Biochemist: The target is the HTH-type transcriptional regulator PetP, from Alphaproteobacteria.

Target sequence: MSQTPPVPRSSHIPSLFLREDELKRGAELIMRSYAALGDAIDGVLAAKGLGRAHYRALLMIARNRELSLTDLQHLLRVRKQSLARIIRDLNAQNLITTRPAGRDRRLRLVALTESGLALESALFNAIRERMANAYRRAGPVAVGGFWDVLTALAGEDPISHE

Starting binder: SEADLSEDDIIMRLVENEDGDPAEDARLLSLSNDPLTAQRPDIDADGMTPWDRLMDAFYNARQ

Here is the predicted structure of the unmutated complex.
């Protein structure tokens, strides 16, 4: 008792988003957008001797309560030695603290200081302005589609409403 | 003992190796059981990954 639904197959249905050059266009736009967002914050970062990996660390620490160092390493997708360098650089400017976790003393948790939160907020405000401008120009339907596509690319399912 | 170090402890030991002795770094890393992906990049002195540099080169070439 097996049923297979019919699969529509028609060369007349537009595949506007599945042609090779349109797939390449999407990938290219993502790469260019990544670089453009980096440009928005590079001056502030360089003045503090920091780079984009440091900002990504500040962002992840700000967005995640009870974040361990190993979790941060995996979120940033860097080698352990590179994470250690990021942590050392951020510690030297008093932007983060670390401490053993209360429930699992083998874990070291990282958190932003007041100065770290202020820096993360200032850097995010530059990103916010560029994103807000793009969203206003594109409109809410395009923004919704953008979130759907990026969620699918990141390998995460859309969050169900509950 | 070092046989019981967590991955977080190893990271903290690397942070505390401020002299940057490469032999000590290599020794500490040998204690880790955390697999690394072949695609995990290092950062450079400016805090940029090779991927950050590649995206900049691509973006700037397009003007």
């Amino acid at each position: 008792m097996s049923q297979t639904p019919p699969v529509p197959r028609s060369s007349h249905i537009p595949s506007l988003f599945l042609r090779e050059d349109e797939l390449k266009r999407g990938a290219e736009l993502i790469m260019r957008s990544y670089a453009a967002l980096g440009d928005a914050i590079d001056g502030v970062l360089a003045a503090k001797g920091l780079g984009r990996a440091h900002y990504r660390a500040l962002l992840m620490i700000a967005r995640n309560r009870e974040l361990s160092l190993t979790d941060l390493q995996h979120l940033l997708r860097v080698r352990k030695q590179s994470l250690a360098r990021i942590i050392r650089d951020l510690n030297a400017q008093n932007l983060i603290t670390t401490r053993p976790a209360g429930r699992d003393r083998r874990l070291r948790l990282v958190a932003l200081t007041e100065s770290g939160l202020a820096l993360e907020s200032a850097l995010f405000n530059a990103i916010r302005e560029r994103m807000a401008n793009a969203y206003r120009r594109a409109g809410p339907v395009a923004v919704g589609g953008f979130w759907d596509v990026l969620t699918a690319l990141a390998g995460e399912d859309p969050i169900s409403h509950e | 003992s070092e046989a019981d170090l967590s991955e977080d402890d190893i990271i903290m030991r690397l942070v505390e190796n401020e002299d940057g002795d490469p032999a000590e770094d290599a020794r500490l890393l040998s204690l880790s059981n955390d697999p690394l992906t072949a695609q995990r990049p290092d950062i450079d002195a400016d805090g940029m990954t090779p991927w950050d540099r590649l995206m900049d080169a691509f973006y700037n070439a397009r003007q």

Structural biologist: All structures and binding effects here are computed, and none is measured.

Biochemist: Take I43V. This binder loop isoleucine rests against target S82, R85 and I86. Is the design at least as good as the starting binder?

Structural biologist: Yes, it is predicted to match it, so we keep the original. Valine touches target A53, V78 and S82, and its backbone hydrogen-bonds to R85 as binder D44 and A45 stop doing so. A smaller branched, nonpolar side chain apparently suffices.

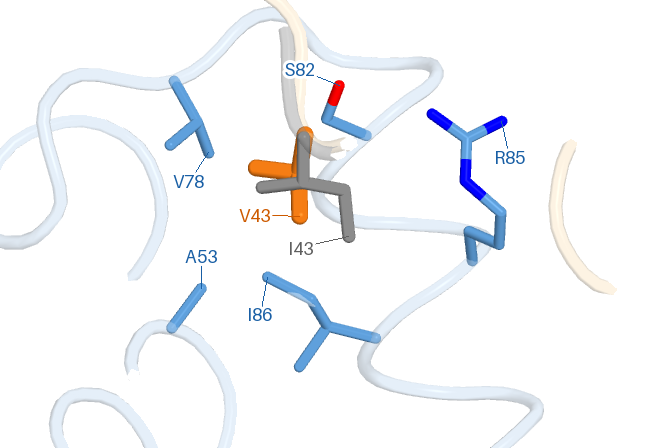
I43V beside target A53, V78, S82, R85 and I86, with the old side chain gray, the new one orange and target residues blue. These views use one predicted model apiece and draw its polar contacts as dashes; the text goes by what most predictions agree on, which may be fewer bonds.

Biochemist: In the same loop, P41 only grazes target R77, V78, R79 and S82. Which binds more tightly, P41V or the starting binder?

Structural biologist: P41V, by a large predicted margin, and it becomes the current lead. Its backbone now hydrogen-bonds with the backbone of target R77 and R79. Proline lacks an amide hydrogen and restricts the chain, so replacing it probably lets the two loops pair.

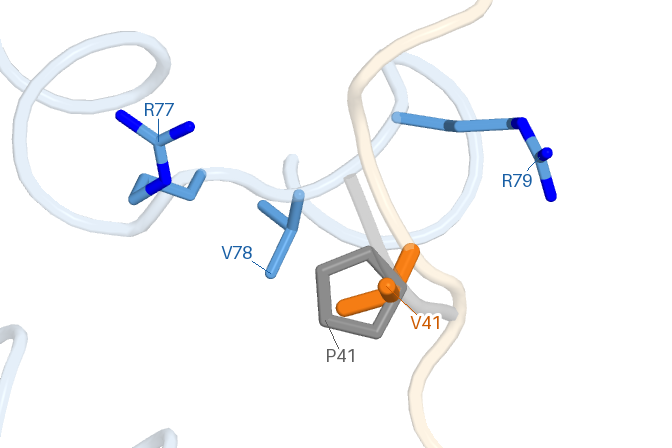
P41V with target R77, V78 and R79.

Biochemist: Y59, in the binder's last helix, lies against target R32 and A35. If we swap in Y59F, does the hold change?

Structural biologist: Not really, in the prediction, so tyrosine stays. Phenylalanine touches target E28, M31 and R32, and the hydroxyl seems dispensable in this design.

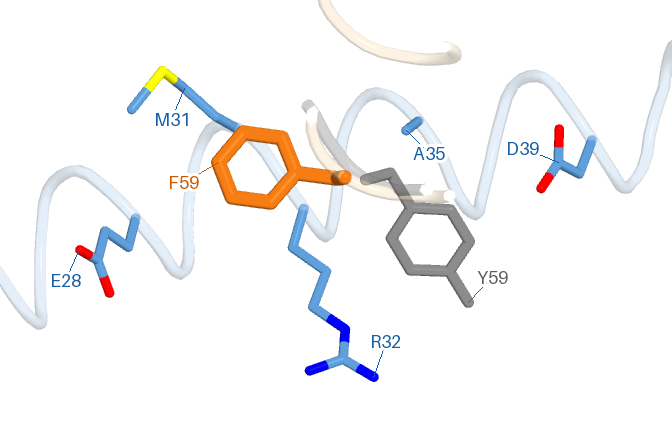
Y59F with target E28, M31, R32, A35 and D39.

Biochemist: L29, in the binder's second helix, contacts target K80 and Q81. Does L29A bind more tightly than the current lead?

Structural biologist: No, just as tightly by prediction, and we keep leucine. Alanine touches only target Q81, but binder L14 and S32 gain contacts with Q81 and K80, perhaps compensating.

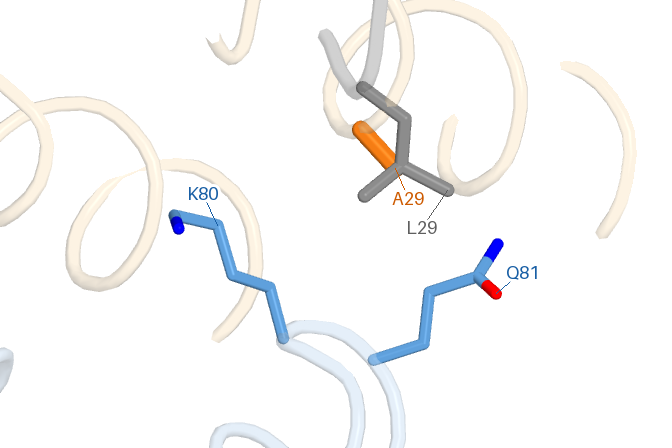
L29A with target K80 and Q81.

Biochemist: The backbone of binder loop residue A45 hydrogen-bonds to target R85. Does A45G at least equal the current lead?

Structural biologist: No, it is predicted to fall far short. Glycine loses that bond and only brushes target S82, while binder V41 loses its pairing with target R77. The added flexibility may unsettle the whole loop.

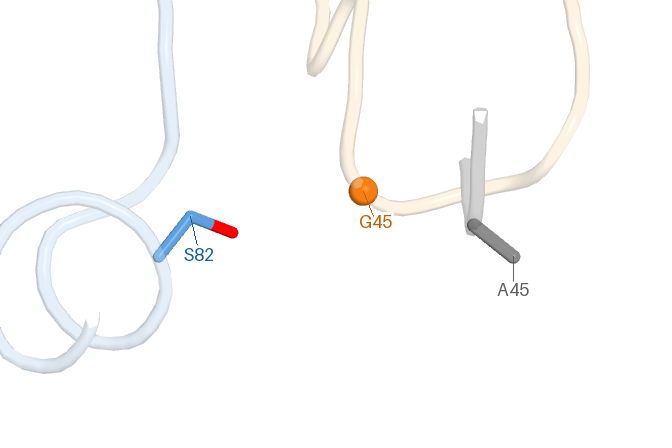
A45G near target S82, with the old binder laid onto the new pose.

Biochemist: M12, in the binder's first helix, sits against target L69 and R108. Which binds more tightly, M12L or the current lead?

Structural biologist: Neither; the predictions look equivalent, so methionine stays. Leucine reaches the same partners, suggesting that either nonpolar side chain can cover this patch.

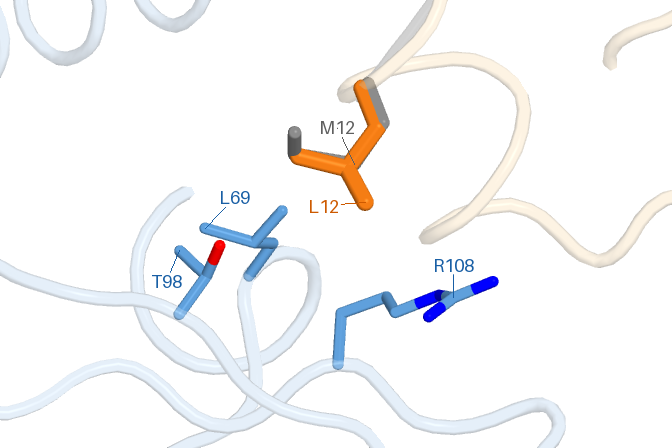
M12L with target L69, T98 and R108.

Biochemist: Binder loop residue D42 forms a salt bridge with target R79 and a hydrogen bond with S82. Does D42N hold on any differently?

Structural biologist: The modelled hold is the same, and aspartate stays. Asparagine gives up the salt bridge but keeps the bond to target S82, so the charge seems to add little.

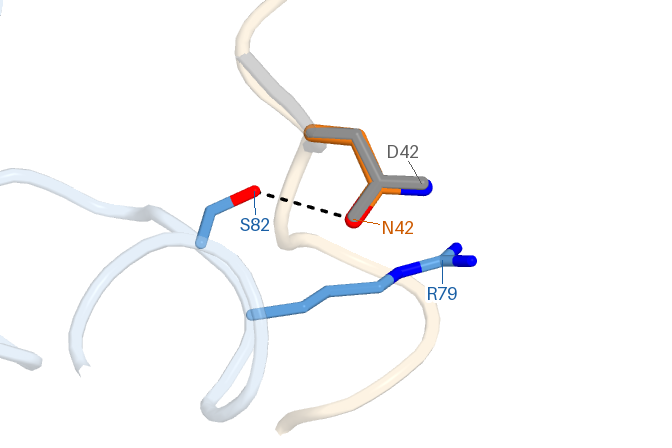
D42N with target R79 and S82.

Biochemist: Binder R40 lies along target R77, V78 and R79, its backbone bonded to R79. Does R40Y bind more tightly than the current lead?

Structural biologist: Yes, it is predicted to, and it takes over, carrying V41 along. Tyrosine keeps those contacts, extends to target Q73 and H74, and hydrogen-bonds to H74. The ring probably covers more surface, and removing a positive charge beside target arginines may help too.

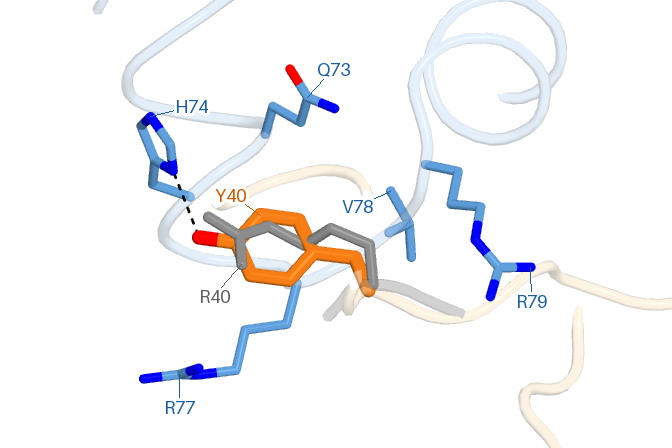
R40Y with target Q73, H74, R77, V78 and R79.

Biochemist: D9, in the binder's first helix, now has only glancing contact with target R106 and R108. Is D9E at least as good as the current lead?

Structural biologist: It matches it computationally, so we keep aspartate. The longer glutamate forms a salt bridge with target R106, but water may compete for that pairing, leaving little net gain.

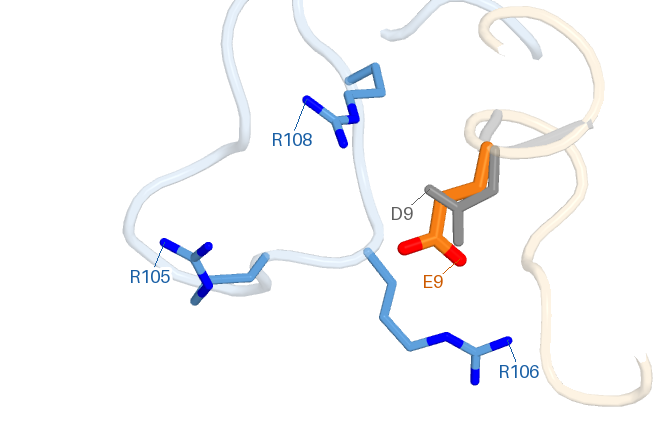
D9E with target R105, R106 and R108.

Biochemist: Binder loop residue E18 hardly reaches target R88. Compare E18Q with the current lead: which binds more tightly?

Structural biologist: The current lead, the prediction says. Glutamine settles against target R88, but binder D25, D34 and T37 lose contacts with target Q81, H74 and Q73. Those distant losses might matter, though the local contacts don't explain the drop.

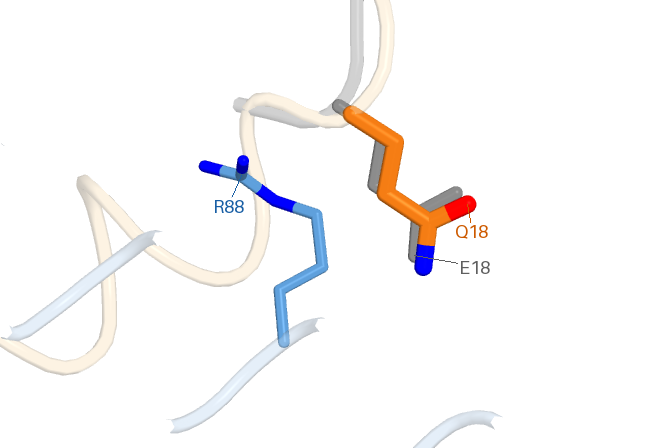
E18Q with target R88.

Biochemist: Binder V41 pairs with the backbone of target R77 and R79. If we swap in V41M, does the hold change?

Structural biologist: No change is predicted, and valine stays. Methionine preserves the pairing, which suggests the earlier gain came from removing proline more than from valine's shape.

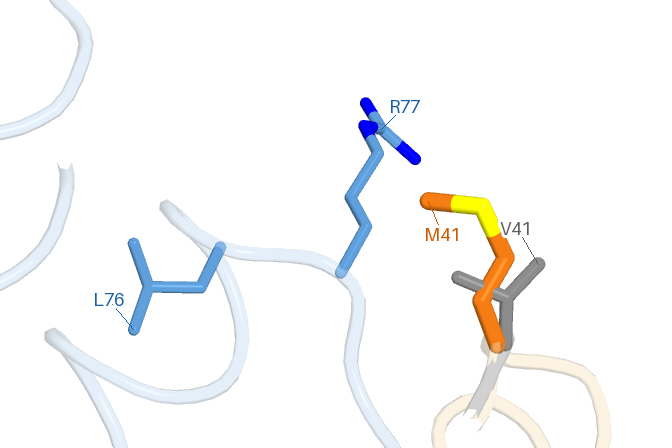
V41M with target L76 and R77.

Biochemist: Back to binder I43, against target S82, R85 and I86. Does I43N bind more tightly than the current lead?

Structural biologist: No, less tightly in the prediction. Asparagine touches target A53, S82 and I86 and adds a hydrogen bond to S82. Binder D44 and A45 lose their bonds to target R85, but that also happened harmlessly with valine. The likelier cost is placing a polar amide in a partly nonpolar site.

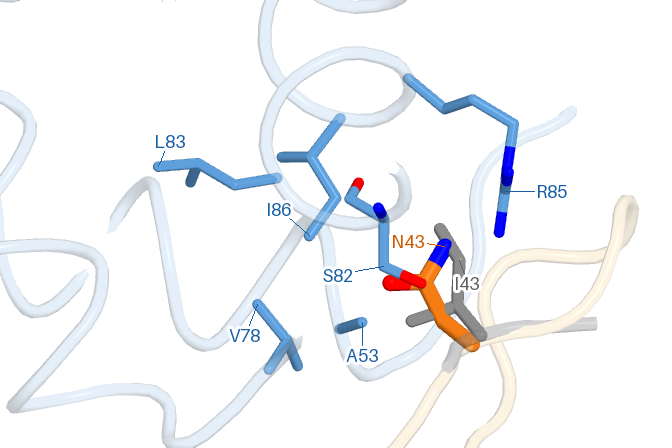
I43N with target A53, V78, S82, L83, R85 and I86.

Biochemist: Next is D42Q, again replacing the aspartate that binds target R79 and S82. Does it measure up to the current lead?

Structural biologist: Yes, it is predicted to draw level, so aspartate remains. Glutamine leans on target R79 and still hydrogen-bonds to S82. As with asparagine, a neutral polar group seems enough.

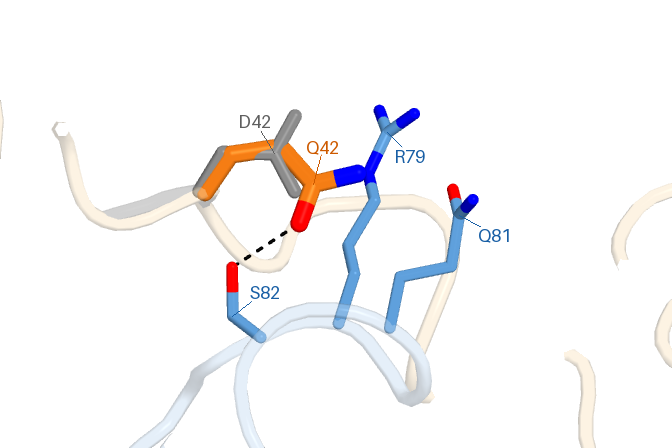
D42Q with target R79, Q81 and S82.

Biochemist: Y59F comes up again, now with Y40 in the binder, and Y59 still touches target R32 and A35. Which binds more tightly, this design or the current lead?

Structural biologist: The current lead is predicted to. Phenylalanine keeps both contacts and adds target M31, while binder D25, D34 and T37 lose contacts far away. The same substitution was neutral before, and nothing around the ring explains the difference.

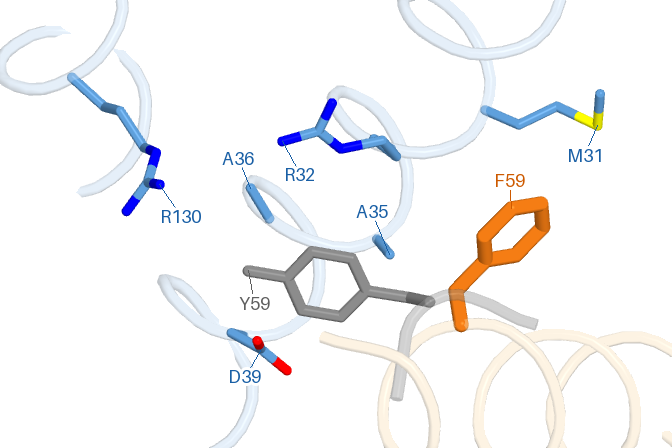
Y59F with target M31, R32, A35, A36, D39 and R130.

Biochemist: What about I43Q, at the isoleucine lying on target S82, R85 and I86? Does the binder hold on differently?

Structural biologist: Yes, its predicted hold is far weaker. Glutamine hydrogen-bonds to target S82, but binder A45 loses its bond to target R85, and binder D46 its pairing with target G51. A longer polar side chain probably both suits the site poorly and displaces the loop.

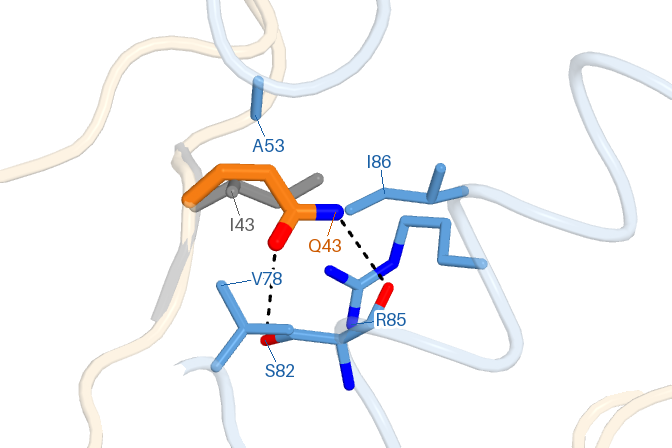
I43Q with target A53, V78, S82, R85 and I86.

Biochemist: Binder E18 is still at the fringe of target R88. Does E18T bind more tightly than the current lead?

Structural biologist: No, the computed binding is about equal, and glutamate stays. Threonine also only skims target R88. Since it is neutral too, lost charge alone is unlikely to explain the glutamine result.

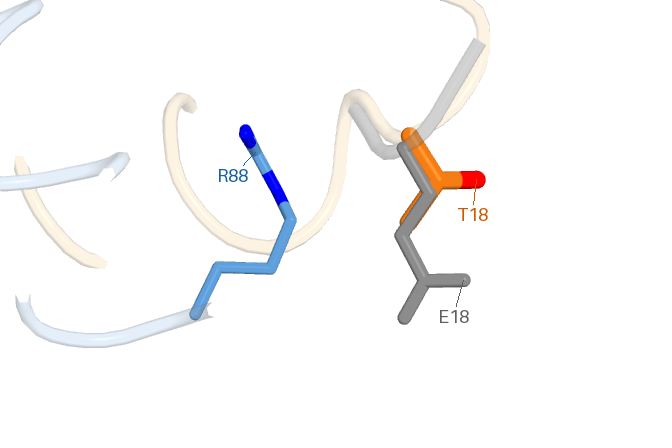
E18T with target R88.

Biochemist: Y59K replaces the binder ring that rests on target R32 and A35. Is it at least as good as the current lead?

Structural biologist: Yes, it is predicted to match it, without displacing it. Lysine keeps target A35, leaves R32 and forms a salt bridge with D39, which may offset losing the ring.

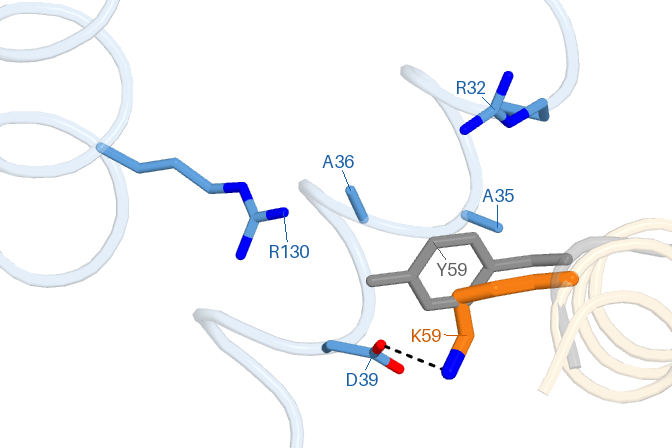
Y59K with target R32, A35, A36, D39 and R130.

Biochemist: Which design is best overall?

Structural biologist: The one carrying P41V and R40Y. It is predicted to bind far better than the starting binder, with a confidently modelled interface.

Final binder: SEADLSEDDIIMRLVENEDGDPAEDARLLSLSNDPLTAQYVDIDADGMTPWDRLMDAFYNARQ

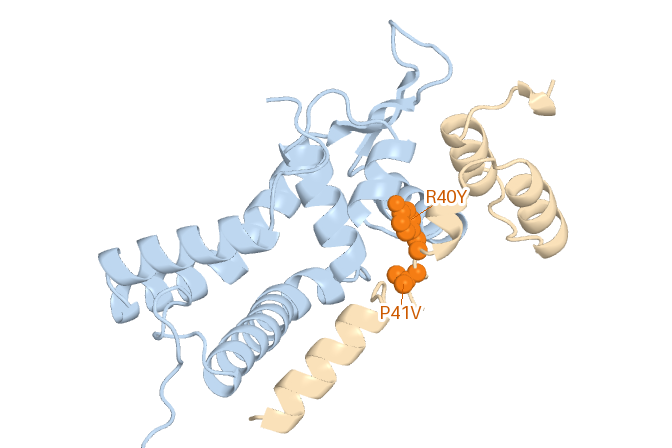
The final complex, with the target pale blue, the binder pale orange and the substituted side chains at 40 and 41 as orange spheres.

Biochemist: So what does this target want from a binder?

Structural biologist: The predictions favor a binder loop, positions 40 to 47, whose backbone bonds to target R77, R79, S82, R85 and G51 to A53. They favor tyrosine at 40, a residue with a free backbone amide such as valine or methionine at 41, a polar hydrogen-bonding side chain at 42, isoleucine or valine at 43, and alanine at 45.

On one flank, binder D8 hydrogen-bonds to target T70, while nonpolar I11, M12 and V15 cover target L69, L83 and I87. On the other, binder W51 and M55 meet target Y34, and binder D52 pairs with target R56. Of these, only position 12 is varied, and it accepts leucine.

The predictions argue against proline at 41, asparagine or glutamine at 43, glycine at 45 and glutamine at 18. Position 59 accepts tyrosine or lysine, while phenylalanine is unreliable there. New salt bridges at 9 and 59 bring no predicted gain, so the loop's fit appears to matter more than added charge pairs.